# Substitutions in a minibinder against a bacterial TlpA family protein

The target is a bacterial TlpA family protein disulfide reductase.

Target sequence: MRAFLFLTLSLFSGALAALQDSGPAANFTLKSAAGDNVRLSEYRGQVVLINFWASWCGPCRQEMPELEAIHRKYADLGFTVFGVNVEQDRAMADRVLRDIPVSFPILFDDDNRVSELYGVDAMPVTVLVDRGGAIRYLHRGYKPGYEDEYEAQVRTLVKE

Starting binder sequence: ESAFARSLKGFLAWKEGDPNALQNIVDVVMEQSDKEAEELVEWIQEMFGDRPEFLEQLQAALEAAQ

All structures and binding effects described here are model predictions, and experiments might show something different.

1. With glutamine in place of both Glu46 and Asp50, the binder is predicted to bind far worse than the starting design, which remains the running best. Glu46, in helix 3, has no steady contact with the target, whereas Asp50, in the following loop, forms a salt bridge with target Lys159. The variant cannot be placed reliably on the target. Losing that charge pair is a plausible cause, although the two substitutions are not separated here.

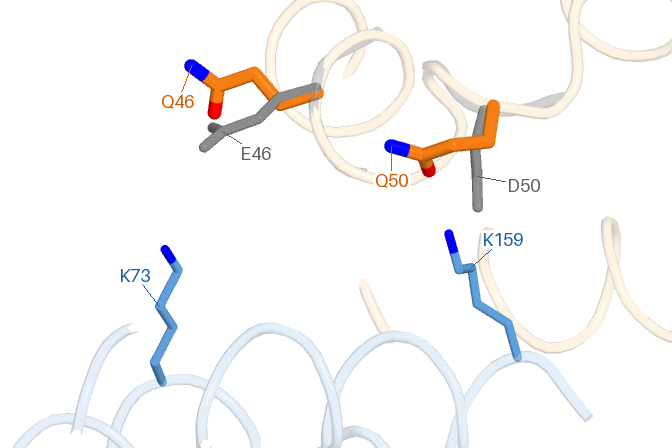
Glutamine in place of Glu46 and Asp50, laid onto the earlier design's pose, with old side chains gray, new ones orange, and target Lys73 and Lys159 blue. Here and below, any dashes link polar atoms that lie close in one sampled model; only those that persist from model to model count as bonds in the text.

2. Aspartate in place of Glu46 is predicted to improve binding, and the variant becomes the running best. Where glutamate makes no lasting contact, Asp46 forms a salt bridge with target Arg155 and hydrogen-bonds to it through the binder backbone. The charge is unchanged, so the shorter side chain probably holds its carboxylate in a more useful place. The gain comes despite binder Leu8 losing contact with target Val158.

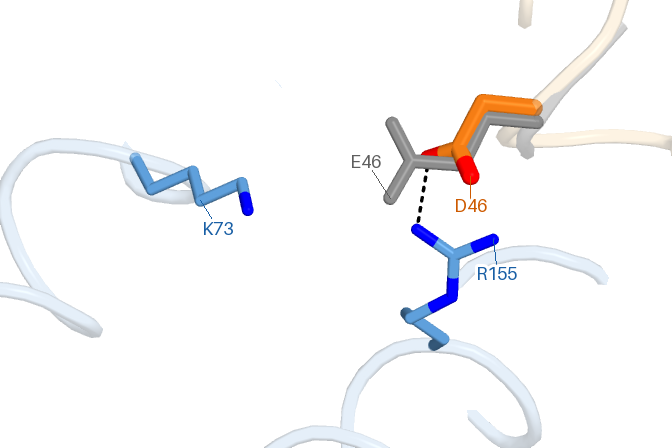
Aspartate in place of Glu46, shown with target Lys73 and Arg155.

3. Serine in place of Asp50 has a strongly negative predicted effect. Aspartate pairs with target Lys159, and with serine the model finds no dependable binding arrangement. A short, neutral hydroxyl side chain cannot balance the charge of a lysine, which suggests that this salt bridge helps anchor the binder.

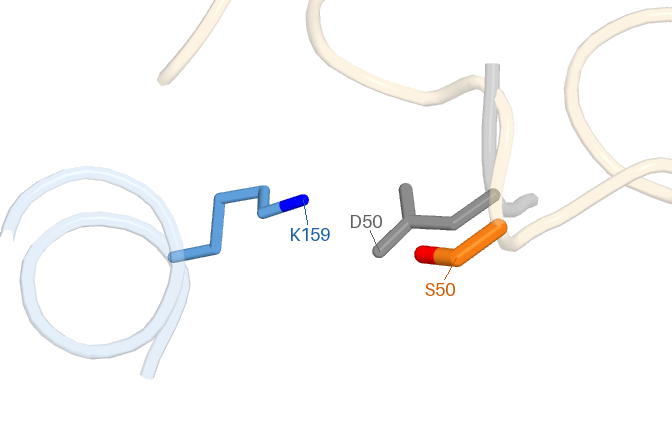
Serine in place of Asp50, shown with target Lys159.

4. With glutamine in place of Lys15, the modelled interaction gets weaker. Lys15, in helix 1, donates a hydrogen bond to the backbone of target Lys159, while the shorter, neutral glutamine finds no steady partner. The binder shifts, bringing its Phe4 against target Lys73 and its Trp43 into packing and hydrogen bonding with target Tyr74. These gains apparently do not repay the losses: binder Leu8 and Leu12 leave target Lys159, and binder Asp46 loses its backbone hydrogen bond to target Arg155.

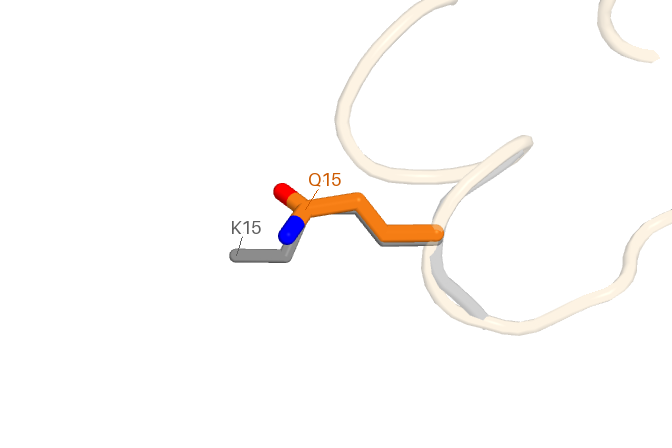
Glutamine in place of Lys15, with the old binder laid onto the new pose and no target residue near enough to draw.

5. Tyrosine in place of Met47 is expected to hurt binding severely. Met47, in helix 3, lies against target Tyr74, Arg155 and Lys159, and its backbone hydrogen-bonds to that lysine. The tyrosine variant has no well-defined position on the target. A flexible methionine can bend to fit among these residues, whereas a broad, rigid ring probably cannot.

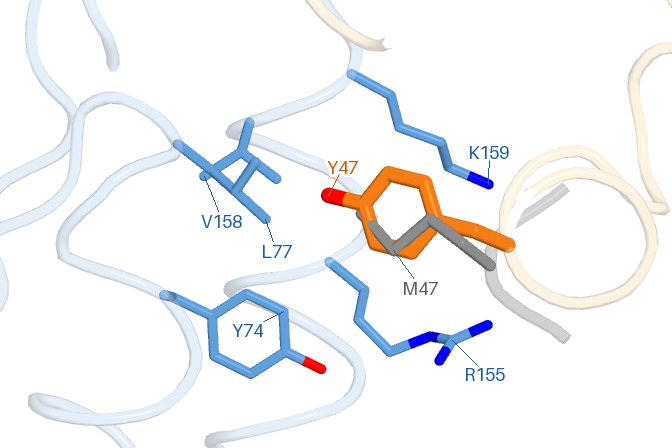
Tyrosine in place of Met47, shown with target Tyr74, Leu77, Arg155, Val158 and Lys159.

6. The variant with alanine in place of Lys15 is predicted to bind far worse. A methyl group cannot supply the lysine's hydrogen bond to the backbone of target Lys159, and the placement of the binder becomes uncertain. Together with the glutamine result, this points to a need for a long hydrogen-bond donor at position 15.

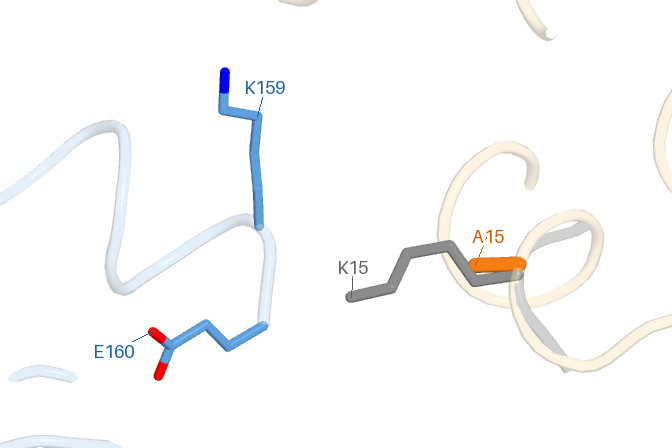
Alanine in place of Lys15, laid onto the earlier design's pose, with target Lys159 and Glu160.

7. Threonine in place of Ser2, together with glutamate in place of Arg51, is predicted to impair binding greatly. Both are loop positions. In the running best, Ser2 hydrogen-bonds to target Asp76, and Arg51 has no steady target contact. The variant gives no trustworthy model of the complex, so the contacts do not explain the loss, and neither substitution can be blamed on this evidence alone.

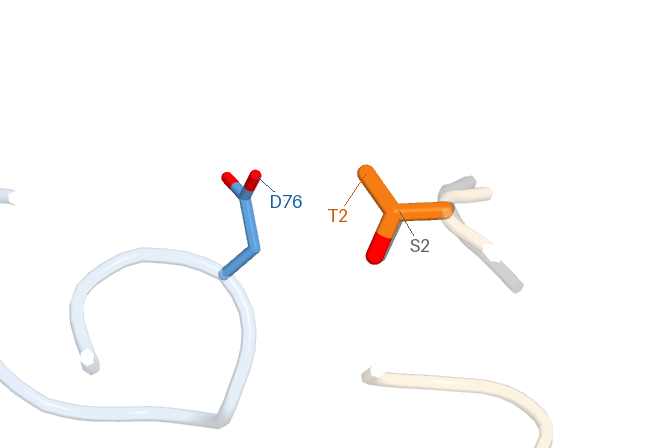
Threonine in place of Ser2, shown with target Asp76.

8. With glutamate in place of Phe11 and tyrosine in place of Leu12, the predicted effect is strongly negative. These neighbours in helix 1 both face target Lys159, with Leu12 resting against it and Phe11 only grazing it. After the substitutions, the model cannot settle on a bound position. Adding a charge and a bulky ring may spoil the nonpolar surface beside the lysine's hydrocarbon chain, but the share of each is unknown.

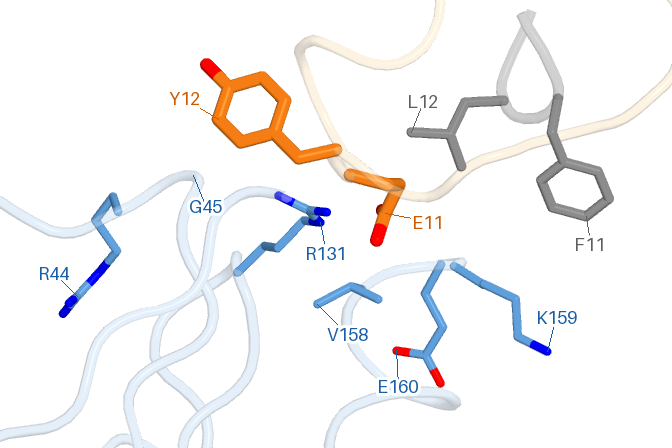
Glutamate in place of Phe11 and tyrosine in place of Leu12, laid onto the earlier design's pose, with target residues including Arg131, Val158, Lys159 and Glu160.

9. Arginine in place of Phe4 is expected to help binding, and it joins Asp46 in the running best. At this position in helix 1, both the old and the new side chain make only glancing contact with target Leu77. Further along the helix, binder Leu12 gains contact with target Glu160. Arginine may suit a largely exposed site better than phenylalanine does, but its own contacts do not account for the improvement.

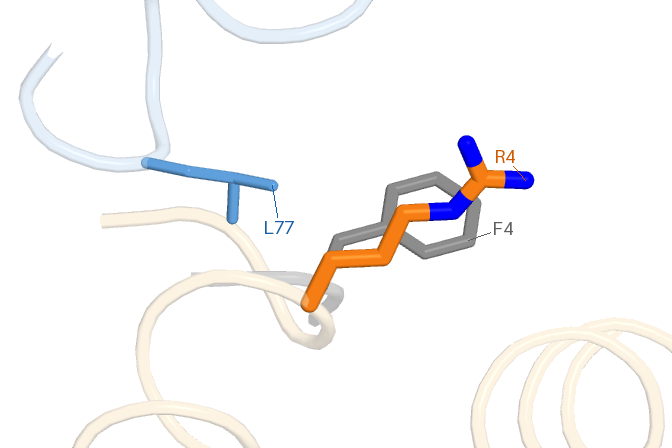
Arginine in place of Phe4, shown with target Leu77.

10. Serine in place of Pro19 and leucine in place of Met47 leave predicted binding about the same, and neither is carried forward. Loop position 19 has no steady target contact with either residue. Leu47 no longer meets target Tyr74, but it keeps the packing against target Arg155 and Lys159 and the backbone hydrogen bond to the latter. Another medium-sized aliphatic side chain thus seems acceptable here.

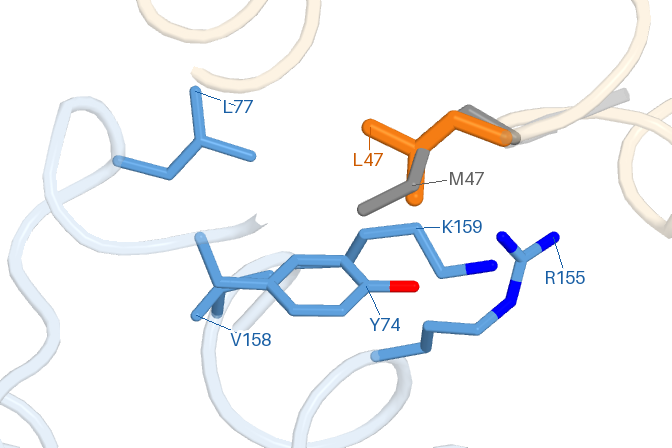
Leucine in place of Met47, shown with target Tyr74, Leu77, Arg155, Val158 and Lys159.

11. With valine in place of Ala5 and glutamate in place of Met47, the modelled interaction gets much weaker. Ala5, in helix 1, only brushes target Asp76 and Leu77, whereas Val5 meets target Lys73 as the binder shifts. Glu47 loses methionine's contact with target Tyr74 and forms salt bridges with target Arg155 and Lys159. Binder Leu8 reaches target Arg155, and binder Lys9 pairs with target Asp76, but binder Glu1 brings a like charge near that aspartate. The binder also loses the packing of Leu12 and Trp43 against target Glu160 and Leu77, respectively, and the backbone hydrogen bond from its Asp46. Whichever substitution drives the shift, the new salt bridges do not appear to make up for the disturbed fit.

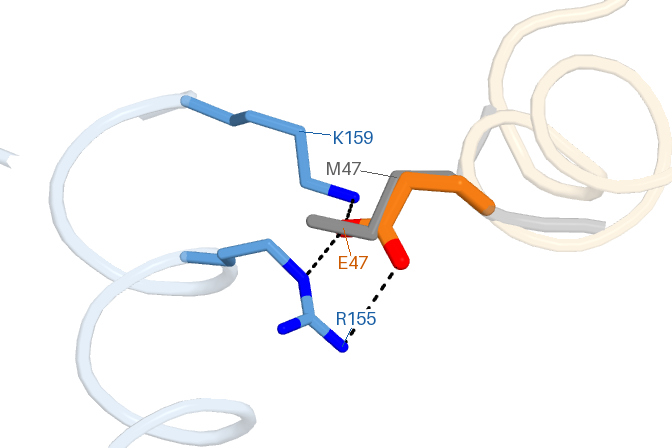
Glutamate in place of Met47, with the old binder laid onto the new pose, shown with target Arg155 and Lys159.

12. Isoleucine in place of Asp50 is predicted to impair binding severely. The branched hydrocarbon cannot form aspartate's salt bridge with target Lys159, and no reliable complex emerges. Since a small polar residue and a larger nonpolar one fare alike, the negative charge is the likeliest missing feature.

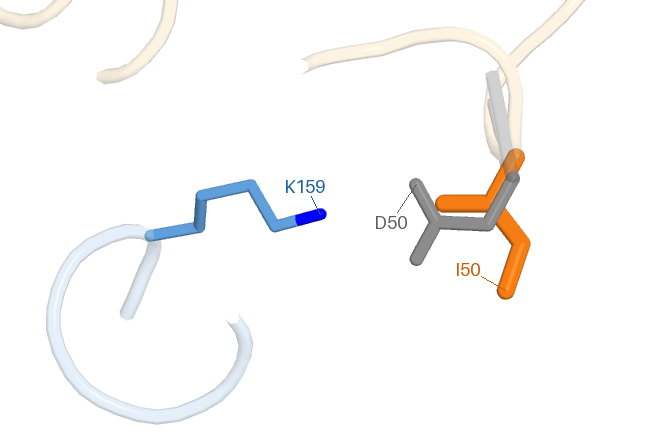
Isoleucine in place of Asp50, shown with target Lys159.

13. Glycine in place of Met47 has a large negative predicted effect. It removes the side chain that fills the space among target Tyr74, Arg155 and Lys159, and the binder's position is left in doubt. Glycine could in principle still make the backbone hydrogen bond, so the cause is more probably lost packing, a less stable helix 3, or both.

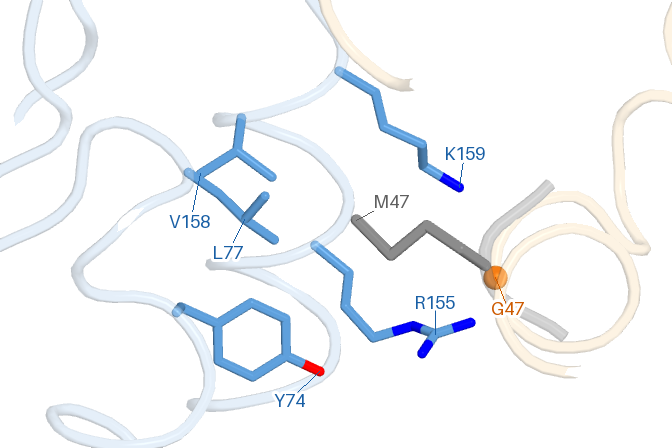
Glycine in place of Met47, laid onto the earlier design's pose, with target Tyr74, Leu77, Arg155, Val158 and Lys159.

14. The variant with arginine in place of Leu12 and phenylalanine in place of Trp43 is predicted to bind better, and both substitutions enter the running best. Arg12 keeps leucine's contacts with target Lys159 and Glu160 and adds a hydrogen bond to the Glu160 backbone, as suits a long hydrocarbon stem with a polar tip. It also lies against target Arg131 despite their like charges. In helix 3, Phe43 covers target Leu77 as tryptophan does. Elsewhere, binder Arg4 gains a salt bridge with target Asp76 and a hydrogen bond to the backbone of target Lys73, while binder Ser2 settles against the same aspartate. The improvement cannot be assigned to either substitution alone.

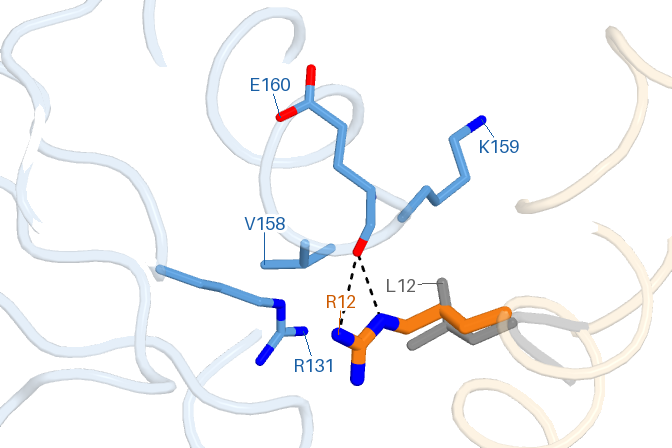
Arginine in place of Leu12, shown with target Arg131, Val158, Lys159 and Glu160.

15. With threonine in place of Ser2 and glutamate in place of Ala60, the predicted effect is neutral, and the running best stands. Threonine retains a hydroxyl group and reproduces serine's hydrogen bond and packing with target Asp76. Position 60, in helix 4, makes no steady target contact before or after.

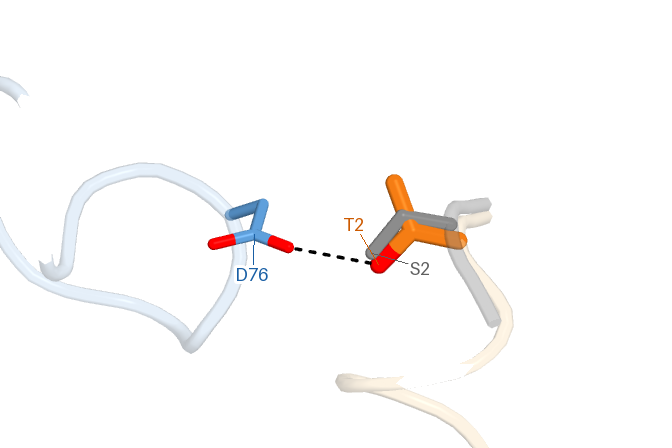
Threonine in place of Ser2, shown with target Asp76.

16. Aspartate in place of Lys15 is expected to hurt binding. The hydrogen bond to the backbone of target Lys159 disappears, and binder Phe11 loses its contact with that residue as well. Aspartate is short and, when charged, cannot donate a side-chain hydrogen bond to a carbonyl oxygen. This agrees with the glutamine and alanine variants in suggesting that lysine's reach and amino group matter.

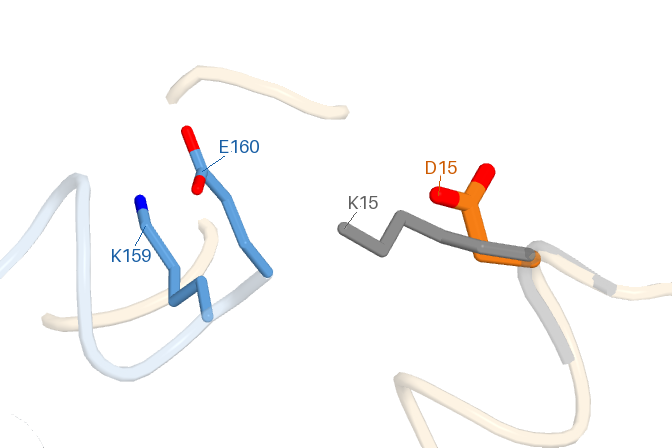
Aspartate in place of Lys15, shown with target Lys159 and Glu160.

17. With tyrosine in place of Arg4, the modelled interaction gets far weaker. In the running best, Arg4 pairs with target Asp76, hydrogen-bonds to the backbone of target Lys73 and rests against target Leu77. Tyrosine keeps only a faint contact with that leucine, and binder Ser2 loses its packing against the aspartate. As in the comparison with phenylalanine, a flexible, positive side chain seems to suit this site better than an aromatic ring.

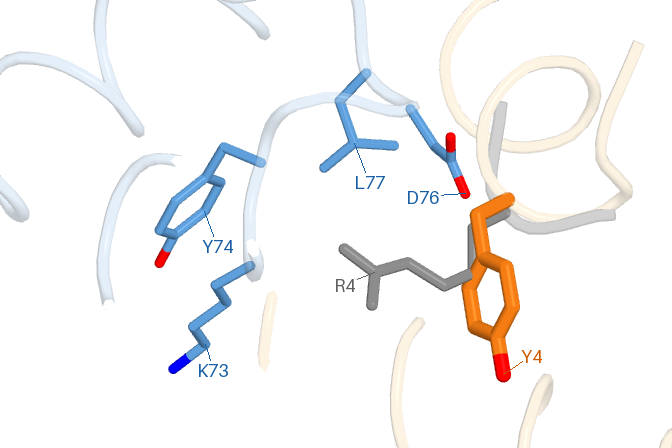
Tyrosine in place of Arg4, shown with target Lys73, Tyr74, Asp76 and Leu77.

18. Threonine in place of Ser2, on its own, leaves predicted binding essentially unchanged and is not carried forward. Both residues lie against target Asp76 and hydrogen-bond to it, so the extra methyl group appears harmless. This casts suspicion on glutamate in place of Arg51 as the cause of the loss in variant 7, although that variant comes from an earlier running best.

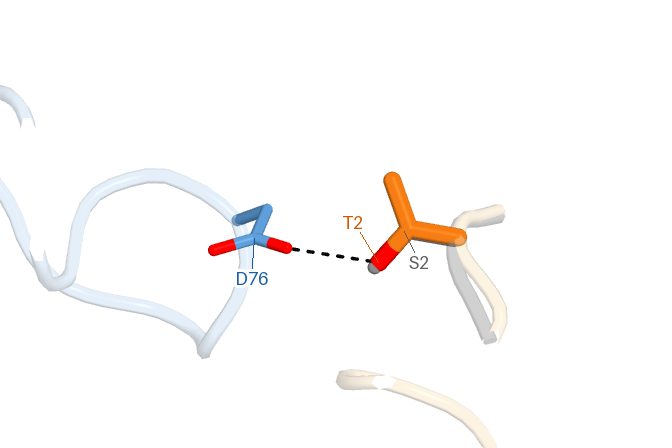
Threonine in place of Ser2, shown with target Asp76.

19. With tryptophan in place of Arg12 and aspartate in place of Phe48, the binder is predicted to bind far worse. Arg12 contacts target Arg131, Lys159 and Glu160, while Phe48, in helix 3, presses against the same lysine. The variant has no credible bound arrangement. A bulky ring may not fit where arginine extends, and a carboxylate is a poor substitute for a nonpolar surface, but either change or both could be responsible.

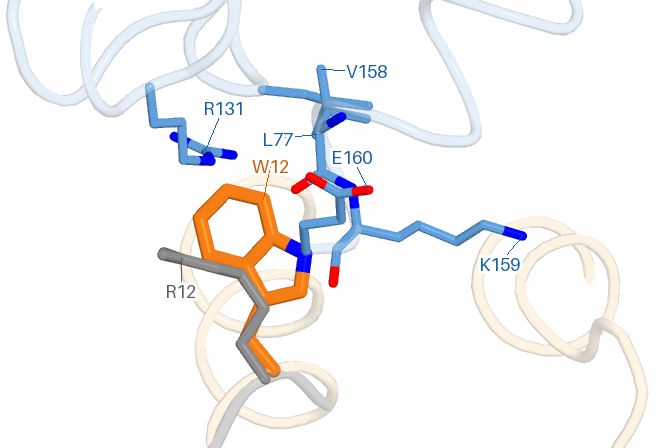
Tryptophan in place of Arg12, laid onto the earlier design's pose, with target Leu77, Arg131, Val158, Lys159 and Glu160.

The best design overall is variant 14, which carries arginine in place of Phe4, arginine in place of Leu12, phenylalanine in place of Trp43 and aspartate in place of Glu46. It is predicted to bind far better than the starting design, and its interface is modelled with confidence.

Final binder sequence: ESARARSLKGFRAWKEGDPNALQNIVDVVMEQSDKEAEELVEFIQDMFGDRPEFLEQLQAALEAAQ

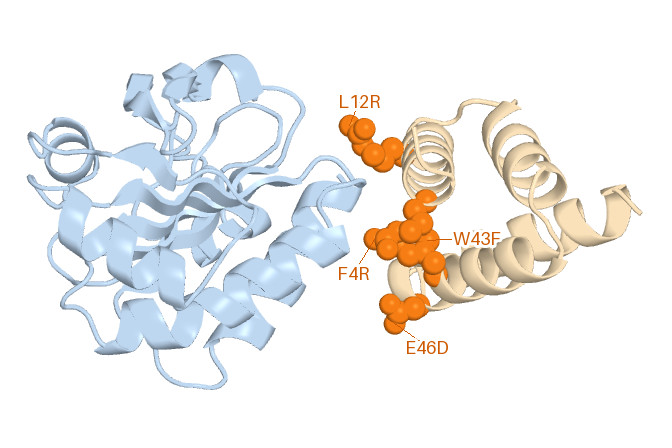
The whole final complex, with the target pale blue, the binder pale orange and the side chains that differ from the start as orange spheres.

The predictions favor a binder that surrounds target Lys159 and meets each part of it with suitable chemistry. Binder Asp50 pairs with its charge, Lys15 hydrogen-bonds to its backbone, and Leu8, Phe11, Met47 and Phe48 supply nonpolar packing. Binder position 47 does best with a medium-sized aliphatic residue, methionine or apparently leucine. Next to it, aspartate is favored over glutamate at position 46, where it pairs with target Arg155.

Around this centre, the models favor arginine at binder position 4, facing target Asp76 and the Lys73 backbone, and accept serine or threonine at position 2. Binder Leu8 and an aromatic residue at position 43 cover target Leu77. Arginine at binder position 12 reaches the backbone of target Glu160, though its predicted benefit is seen only together with binder Phe43.

The predictions argue against removing the binder's negative charge at position 50, shortening Lys15, putting an aromatic ring at position 4, or using tyrosine or glycine at position 47. Acidic residues at binder positions 11, 47, 48 and 51 also look unfavorable, with less certainty because each appears only alongside another substitution.